# Side-chain swaps in a minibinder against RshA

The target was the anti-sigma factor RshA from Mycobacterium tuberculosis: MSENCGPTDAHADHDDSHGGMGCAEVIAEVWTLLDGECTPETRERLRRHLEACPGCLRHYGLEERIKALIGTKCRGDRAPEGLRERLRLEIRRTTIIRGGP

The starting design was a 93-residue minibinder: SARAMERLFREFLREIGGDISEESIEILRAIARRLFYLLRKIVEGRASERTYRRIAGLEEYAIEQLEKIFPDPEEAERHYRLLLRRATEAVLQ

Co-folded model of the target and the binder:
Amino acid sequence: MSENCGPTDAHADHDDSHGGMGCAEVIAEVWTLLDGECTPETRERLRRHLEACPGCLRHYGLEERIKALIGTKCRGDRAPEGLRERLRLEIRRTTIIRGGP
Amino acid sequence: SARAMERLFREFLREIGGDISEESIEILRAIARRLFYLLRKIVEGRASERTYRRIAGLEEYAIEQLEKIFPDPEEAERHYRLLLRRATEAVLQ
Repeated sequence: MSENCGPTDAHADHDDSHGGMGCAEVIAEVWTLLDGECTPETRERLRRHLEACPGCLRHYGLEERIKALIGTKCRGDRAPEGLRERLRLEIRRTTIIRGGP
Repeated sequence: SARAMERLFREFLREIGGDISEESIEILRAIARRLFYLLRKIVEGRASERTYRRIAGLEEYAIEQLEKIFPDPEEAERHYRLLLRRATEAVLQ
């Protein structure tokens, strides 16, 4: 079955061949671009797609604005006390539940 | 997976209910994708202190957005914890 982008997916209404990347792939990779964690090849492919796809460019702009707003929170040098343990517990709890269908 | 995150986000929206504007839904979806991205680093053993600081900031921002929709702070925090659980599920699927 050759399924196209579904209507409810973030990539459903976009051209999927800009810069060698589909819209779904771009949306999945936006945060690696915003955090500077892309390879140079992936960064260039993302940049080309964003230049050619207004929908993905709008999505990128939203994520960029949210990143800036989040940056105004938790201004200390370290995460709040207990956060790591709380997240570890959540991951462990979820792993146990999913592991036992 | 990223596909699981979209499905679990829709489940999240259904579970919290309320009359949520399209603008608020778009913001919450972006928060969910950010959570997925950051939690994936923890699950994959690539997390640093920066990762946890980013999650802390995201949590504060997310609760503020939920408080605009659900004025009761306890309810807003419950909804954030549900979102965190759904994002964790998405990473582990």

Every structure and binding outcome described here came from computation rather than experiment.

The site on RshA was mostly helical. In the starting model, the binder's second helix lay against target Trp31 and the acidic Asp35 and Glu37. Its third helix covered a hydrophobic patch formed by target Ile66, Leu69 and Ile70, and met the loop from Cys74 to Pro80. Its fourth helix ran along target Leu87, Ile91 and Thr94.

Each mutant was compared with the parent sequence, meaning the best design up to that point. All swaps were in the binder.

## 1. R34F

R34F, when compared with the parent sequence, produced tighter predicted binding. In the binder's second helix, Arg34 had rested against target Trp31 and formed a salt bridge with Asp35. Phe34 gave up the bridge, kept the Trp31 contact and also reached target Ile70.

An aromatic ring offers a broad nonpolar face and carries no charge that must be stripped of water. Between a tryptophan and an isoleucine, that was probably worth more than the lost ion pair. R34F was carried forward.

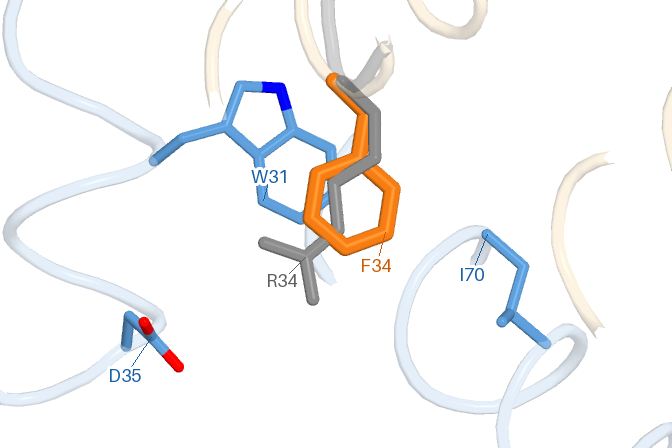
R34F is shown with target Trp31, Asp35 and Ile70, with the old side chain in gray, the new one in orange and target residues in blue. In every panel, a dashed line is a polar contact in that particular model; the description keeps to bonds found in a majority of the models.

## 2. R81D

R81D appeared to have no effect on modelled binding. Arg81, in the binder's fourth helix, had touched target Arg86, putting two positive charges close together. Asp81 removed that pairing but made no lasting contact with the target.

Reversing a charge only yields a salt bridge if the groups can meet, and aspartate may have been too short. The parent sequence stayed as it was.

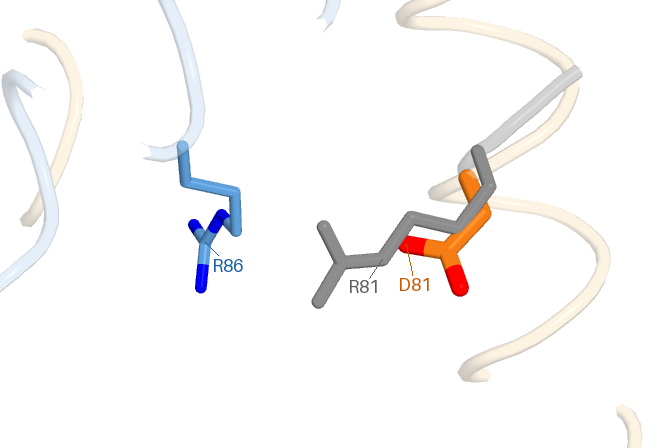
R81D is shown with target Arg86.

## 3. A30K

With A30K swapped in, the design ended up a far weaker binder in the prediction. Ala30, in the binder's second helix, had sat against target Leu62 and Glu63. Lys30 kept those neighbors, formed a salt bridge with target Glu63, hydrogen-bonded to His59 and touched Ile66. Meanwhile, binder Tyr61 lost its contact with that isoleucine.

The new contacts looked favorable and did not explain so large a drop. Plausibly, a long, charged side chain crowded a closely fitted spot and was costly to bury. The swap was dropped.

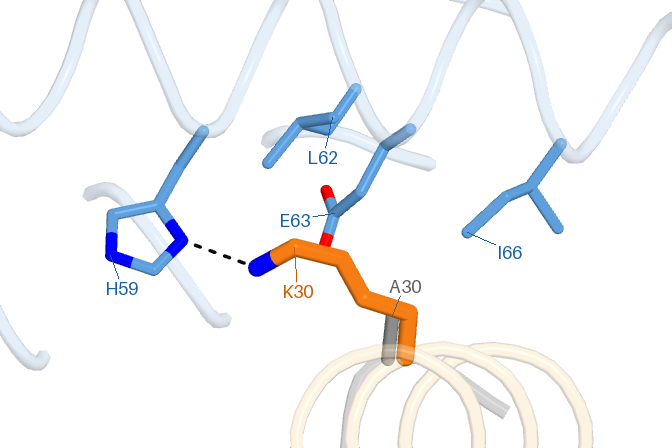
A30K is shown with target His59, Leu62, Glu63 and Ile66.

## 4. R53N

For R53N, predicted binding deteriorated relative to the parent sequence. Arg53, in the binder's third helix, had stretched along target Asp77, Arg78 and Ala79 and hydrogen-bonded to the Asp77 backbone. Asn53 still touched target Arg78 and Ala79, but traded Asp77 for contact with Cys74 and a bond to the Gly76 backbone. Binder Glu49 also lost its hydrogen bond to the backbone of target Ala79.

The small amide may have fitted this loop less well than arginine did. Arg53 was retained.

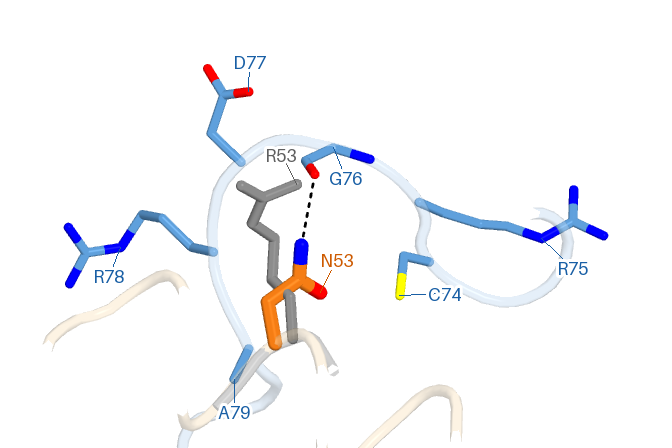
R53N is shown with the target loop from Cys74 to Ala79.

## 5. R53E

R53E, set against the parent sequence, produced looser computed binding. Of the target loop residues that Arg53 had covered, Glu53 touched only Arg78, and it made no backbone hydrogen bond. Binder Glu49 again lost its bond to target Ala79, while binder Glu60 and Tyr61 lost packing against target Lys73 and Ile70, respectively.

A carboxylate cannot donate a hydrogen bond to a backbone carbonyl, and this one may also have been repelled by target Asp77. The swap was discarded.

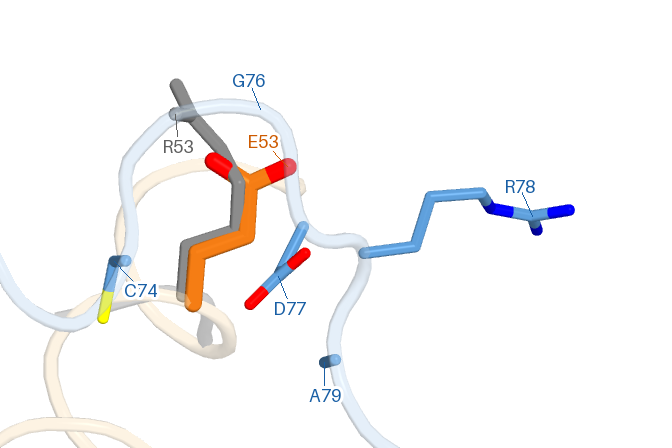
R53E is shown with target Cys74, Gly76, Asp77, Arg78 and Ala79.

## 6. R53H

R53H appeared to leave predicted binding about the same. His53 gave up arginine's contacts and instead leaned on target Cys74, hydrogen-bonding to the backbones of Cys74 and Gly76. Binder Ile27 and Ala30 gained contact with target Ile66.

The bond from binder Glu49 to target Ala79 vanished here too, so its loss alone could not explain the asparagine and glutamate results. Histidine's alternative grip on the loop, or the added packing elsewhere, may have compensated. The parent sequence kept Arg53.

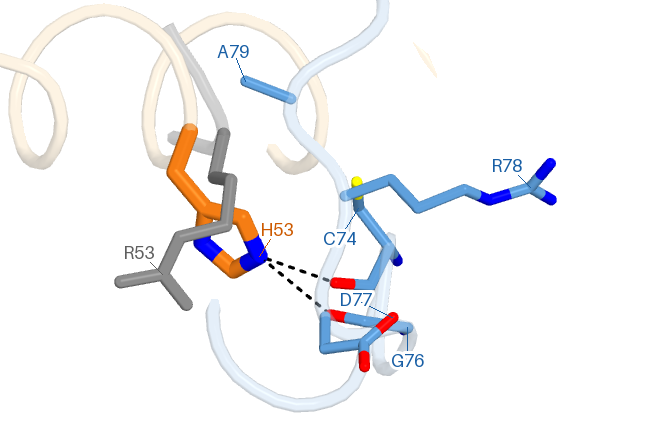
R53H is shown with target Cys74, Gly76, Asp77, Arg78 and Ala79.

## 7. T51D/T88V

With T51D/T88V swapped in, the mutant was predicted to bind much like the parent sequence. Thr51, in the binder's third helix, had made no persistent target contact, and Asp51 placed a negative charge near target Asp35. In the fourth helix, Thr88 had touched target Glu90, Ile91 and Thr94, whereas Val88 kept only the latter two.

Valine resembles threonine in shape and could suit an isoleucine neighbor, while adjacent acids tend to repel. The swaps might have offset each other or both been neutral. Neither was kept.

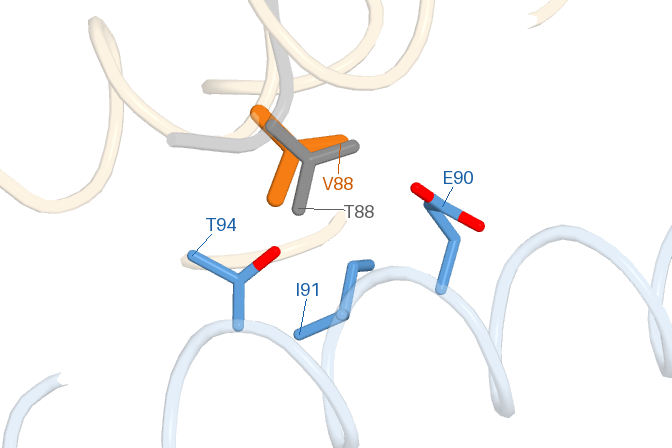
T88V is shown with target Glu90, Ile91 and Thr94.

## 8. G57A/Y61F

For G57A/Y61F, modelled binding improved over the parent sequence. Both positions lay in the binder's third helix. Gly57 had only grazed target Ile70, Lys73 and Cys74, and Ala57 settled against them. Phe61 preserved tyrosine's contacts with target Ile66, Leu69 and Ile70 and added Lys73. The backbone partner of binder Arg53 shifted from target Asp77 to Gly76.

Alanine can fill a small gap and favors a helix more than glycine does, while phenylalanine avoids burying a hydroxyl against a nonpolar patch. Either or both could have helped, since neither was tried alone. Both were carried forward.

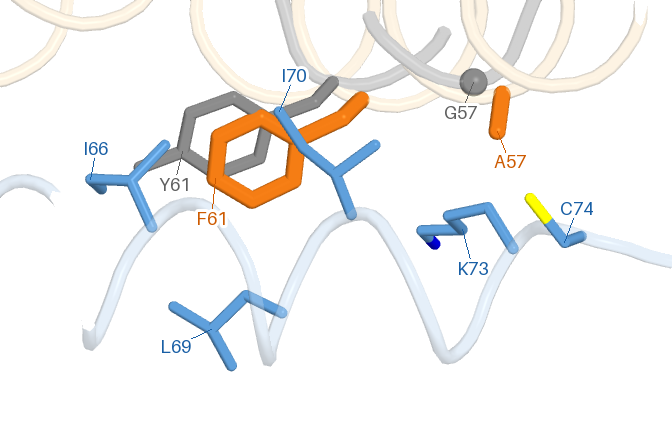
G57A/Y61F is shown with target Ile66, Leu69, Ile70, Lys73 and Cys74.

## 9. E6R/E59Q

E6R/E59Q, compared with the new parent sequence, produced roughly equivalent predicted binding. Glu6, in the binder's first helix, had had no regular partner, and Arg6 merely brushed target Ala24. In the third helix, Gln59 lost the salt bridge that Glu59 had made with target Arg86.

Exposed ion pairs compete with water and often contribute little, which may have applied here, although the other swap could have masked a cost. Neither was adopted.

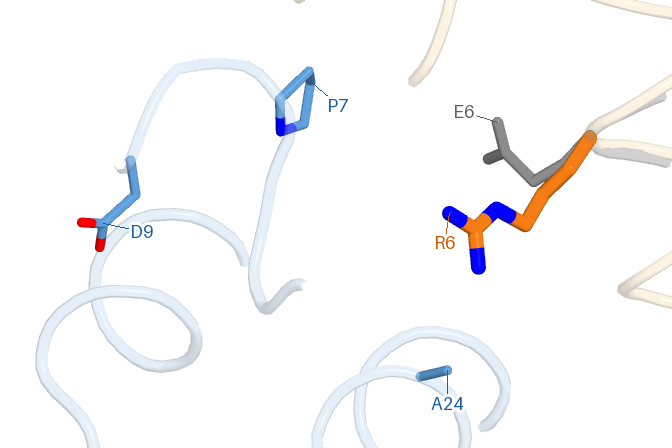
E6R is shown with target Pro7, Asp9 and Ala24.

## 10. L84M

L84M appeared to make no difference to computed binding. Leu84, in the binder's fourth helix, had lain against target Leu87, and Met84 did the same. The more flexible methionine apparently supplied comparable nonpolar surface without finding a new partner. Leu84 stayed.

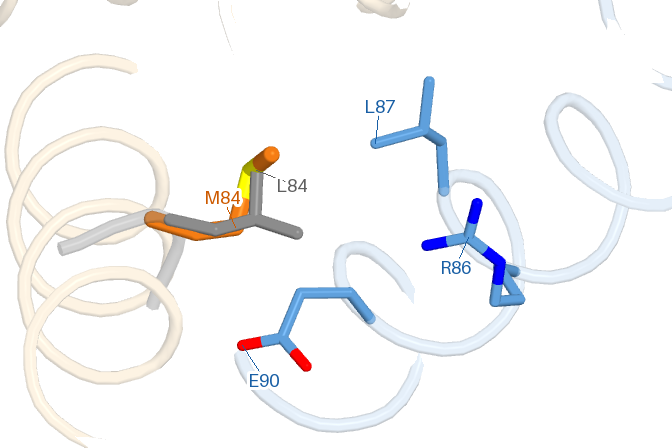
L84M is shown with target Arg86, Leu87 and Glu90.

## 11. R54K

With R54K swapped in, the design ended up a stronger predicted binder. Arg54, in the binder's third helix, had formed a salt bridge with target Asp35 but also sat near the positive target Lys67. Lys54 kept the bridge without that close approach. Elsewhere, binder Lys41 and Arg46 gained salt bridges to target Asp35 and Glu37, respectively, and binder Ile27 met target Ile66.

Lysine's shorter reach and compact charged tip probably preserved the attraction while easing the repulsion. R54K was carried forward.

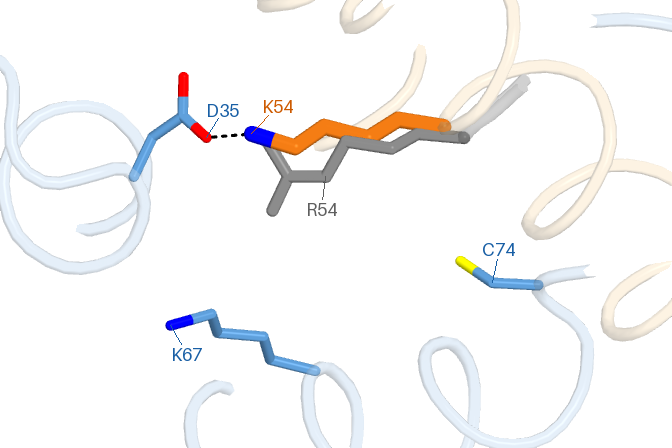
R54K is shown with target Asp35, Lys67 and Cys74.

## 12. E60R/L92T

E60R/L92T produced modelled binding on a par with the updated parent sequence. Glu60, in the binder's third helix, had touched target Lys73 and paired with Arg75. Arg60 touched both and hydrogen-bonded to the Lys73 backbone, but now faced Arg75 with a like charge. In the fourth helix, Leu92 had rested on target Thr94, whereas Thr92 only skimmed Ile91, Thr94 and Thr95.

The new hydrogen bond may have balanced the losses, but the two swaps could not be judged separately. Neither was kept.

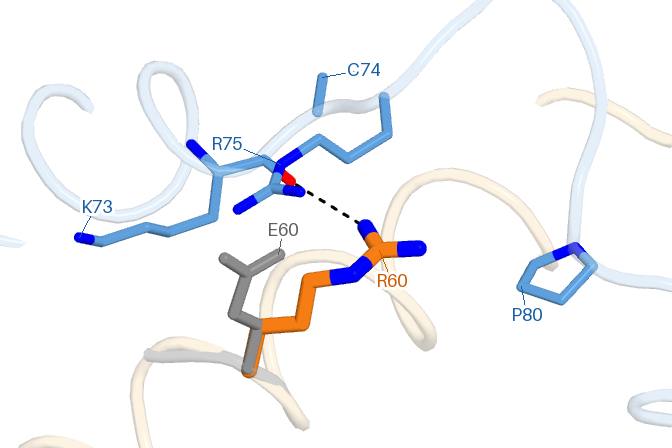
E60R is shown with target Lys73, Cys74, Arg75 and Pro80.

## 13. L84I

L84I appeared to have no effect on predicted binding. Ile84 contacted target Leu87 as leucine had, although binder Ala56 lost touch with target Pro80. With leucine, methionine and isoleucine all faring alike, this position seemed indifferent to the exact shape of a medium-sized hydrophobic side chain. The parent sequence was unchanged.

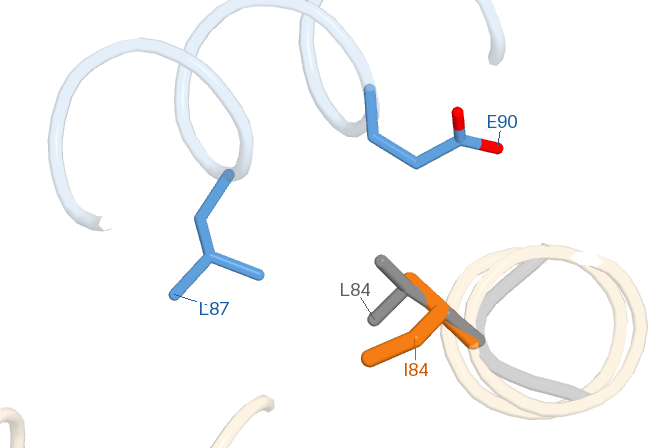
L84I is shown with target Leu87 and Glu90.

## 14. E89L

With E89L swapped in, the mutant was expected to bind about as well as the parent sequence. Glu89, late in the binder's fourth helix, had touched target Thr94. Leu89 kept that contact and added target Arg98, while binder Leu58 lost contact with target Ile70.

Leucine's neighbors here were polar, so it probably found little nonpolar surface to bury. Glu89 was retained.

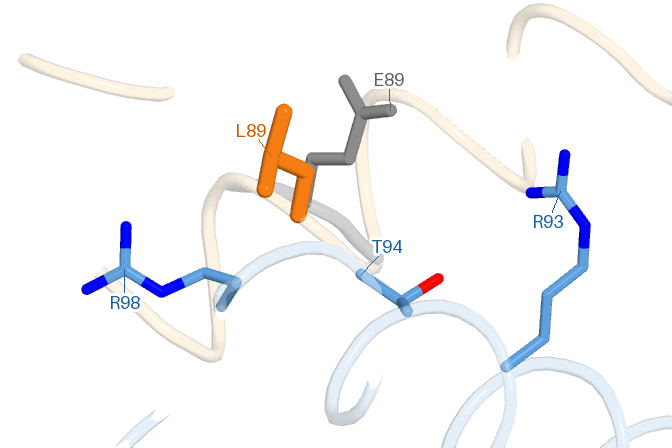
E89L is shown with target Arg93, Thr94 and Arg98.

## 15. R50K

For R50K, computed binding persisted essentially unchanged. Arg50, in the binder's third helix, had formed a salt bridge with target Asp35, and Lys50 found no stable partner.

Binder Lys41 and Lys54 already paired with that aspartate, so the bridge may have been redundant. The same substitution had helped at position 54, suggesting that its value depended on the surrounding charges. R50K was not kept.

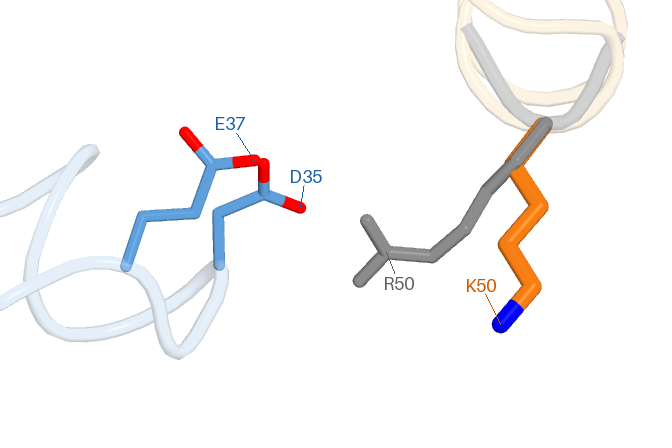
R50K is shown with target Asp35 and Glu37.

## The final design and what RshA wants

The best design carried R34F/R54K/G57A/Y61F: SARAMERLFREFLREIGGDISEESIEILRAIARFLFYLLRKIVEGRASERTYRKIAALEEFAIEQLEKIFPDPEEAERHYRLLLRRATEAVLQ

Its predicted binding was far better than that of the starting design, and its interface was modelled with confidence.

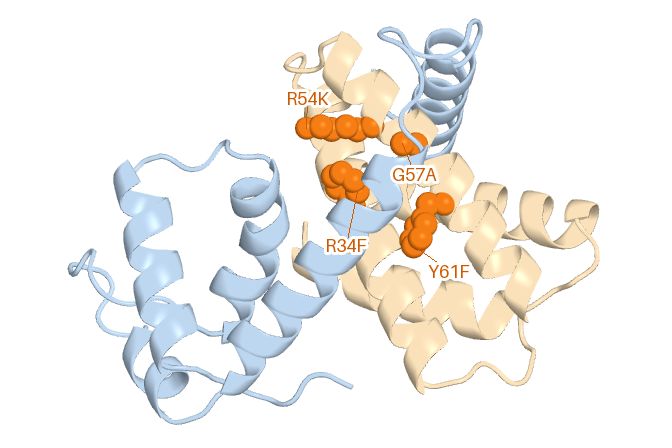
The whole final complex is shown with the target in pale blue, the binder in pale orange and the side chains that differ from the start as orange spheres.

The predictions favored close nonpolar cover for target Trp31 and the Ile66, Leu69 and Ile70 patch. On the binder, that meant phenylalanine at 34 and the combination of alanine at 57 with phenylalanine at 61. Around target Asp35 and Glu37, the preferred design offered hydrogen bonds from binder Tyr37 and several positive side chains, with lysine favored over arginine at 54, near target Lys67.

Against the target loop, arginine or histidine suited binder position 53. Farther along, leucine, methionine or isoleucine at binder position 84 served about equally against target Leu87. Binder Tyr52 and Ile55 also covered that leucine but, like Tyr37, were never varied.

The models argued most strongly against replacing the small binder Ala30 with lysine, and also against asparagine or glutamate at 53. They gave no clear reward to mutants that altered charge at binder positions 6, 51, 59, 60, 81 or 89. Overall, they favored side chains that fitted the hydrophobic surface and charges that reached a partner while staying clear of like charges.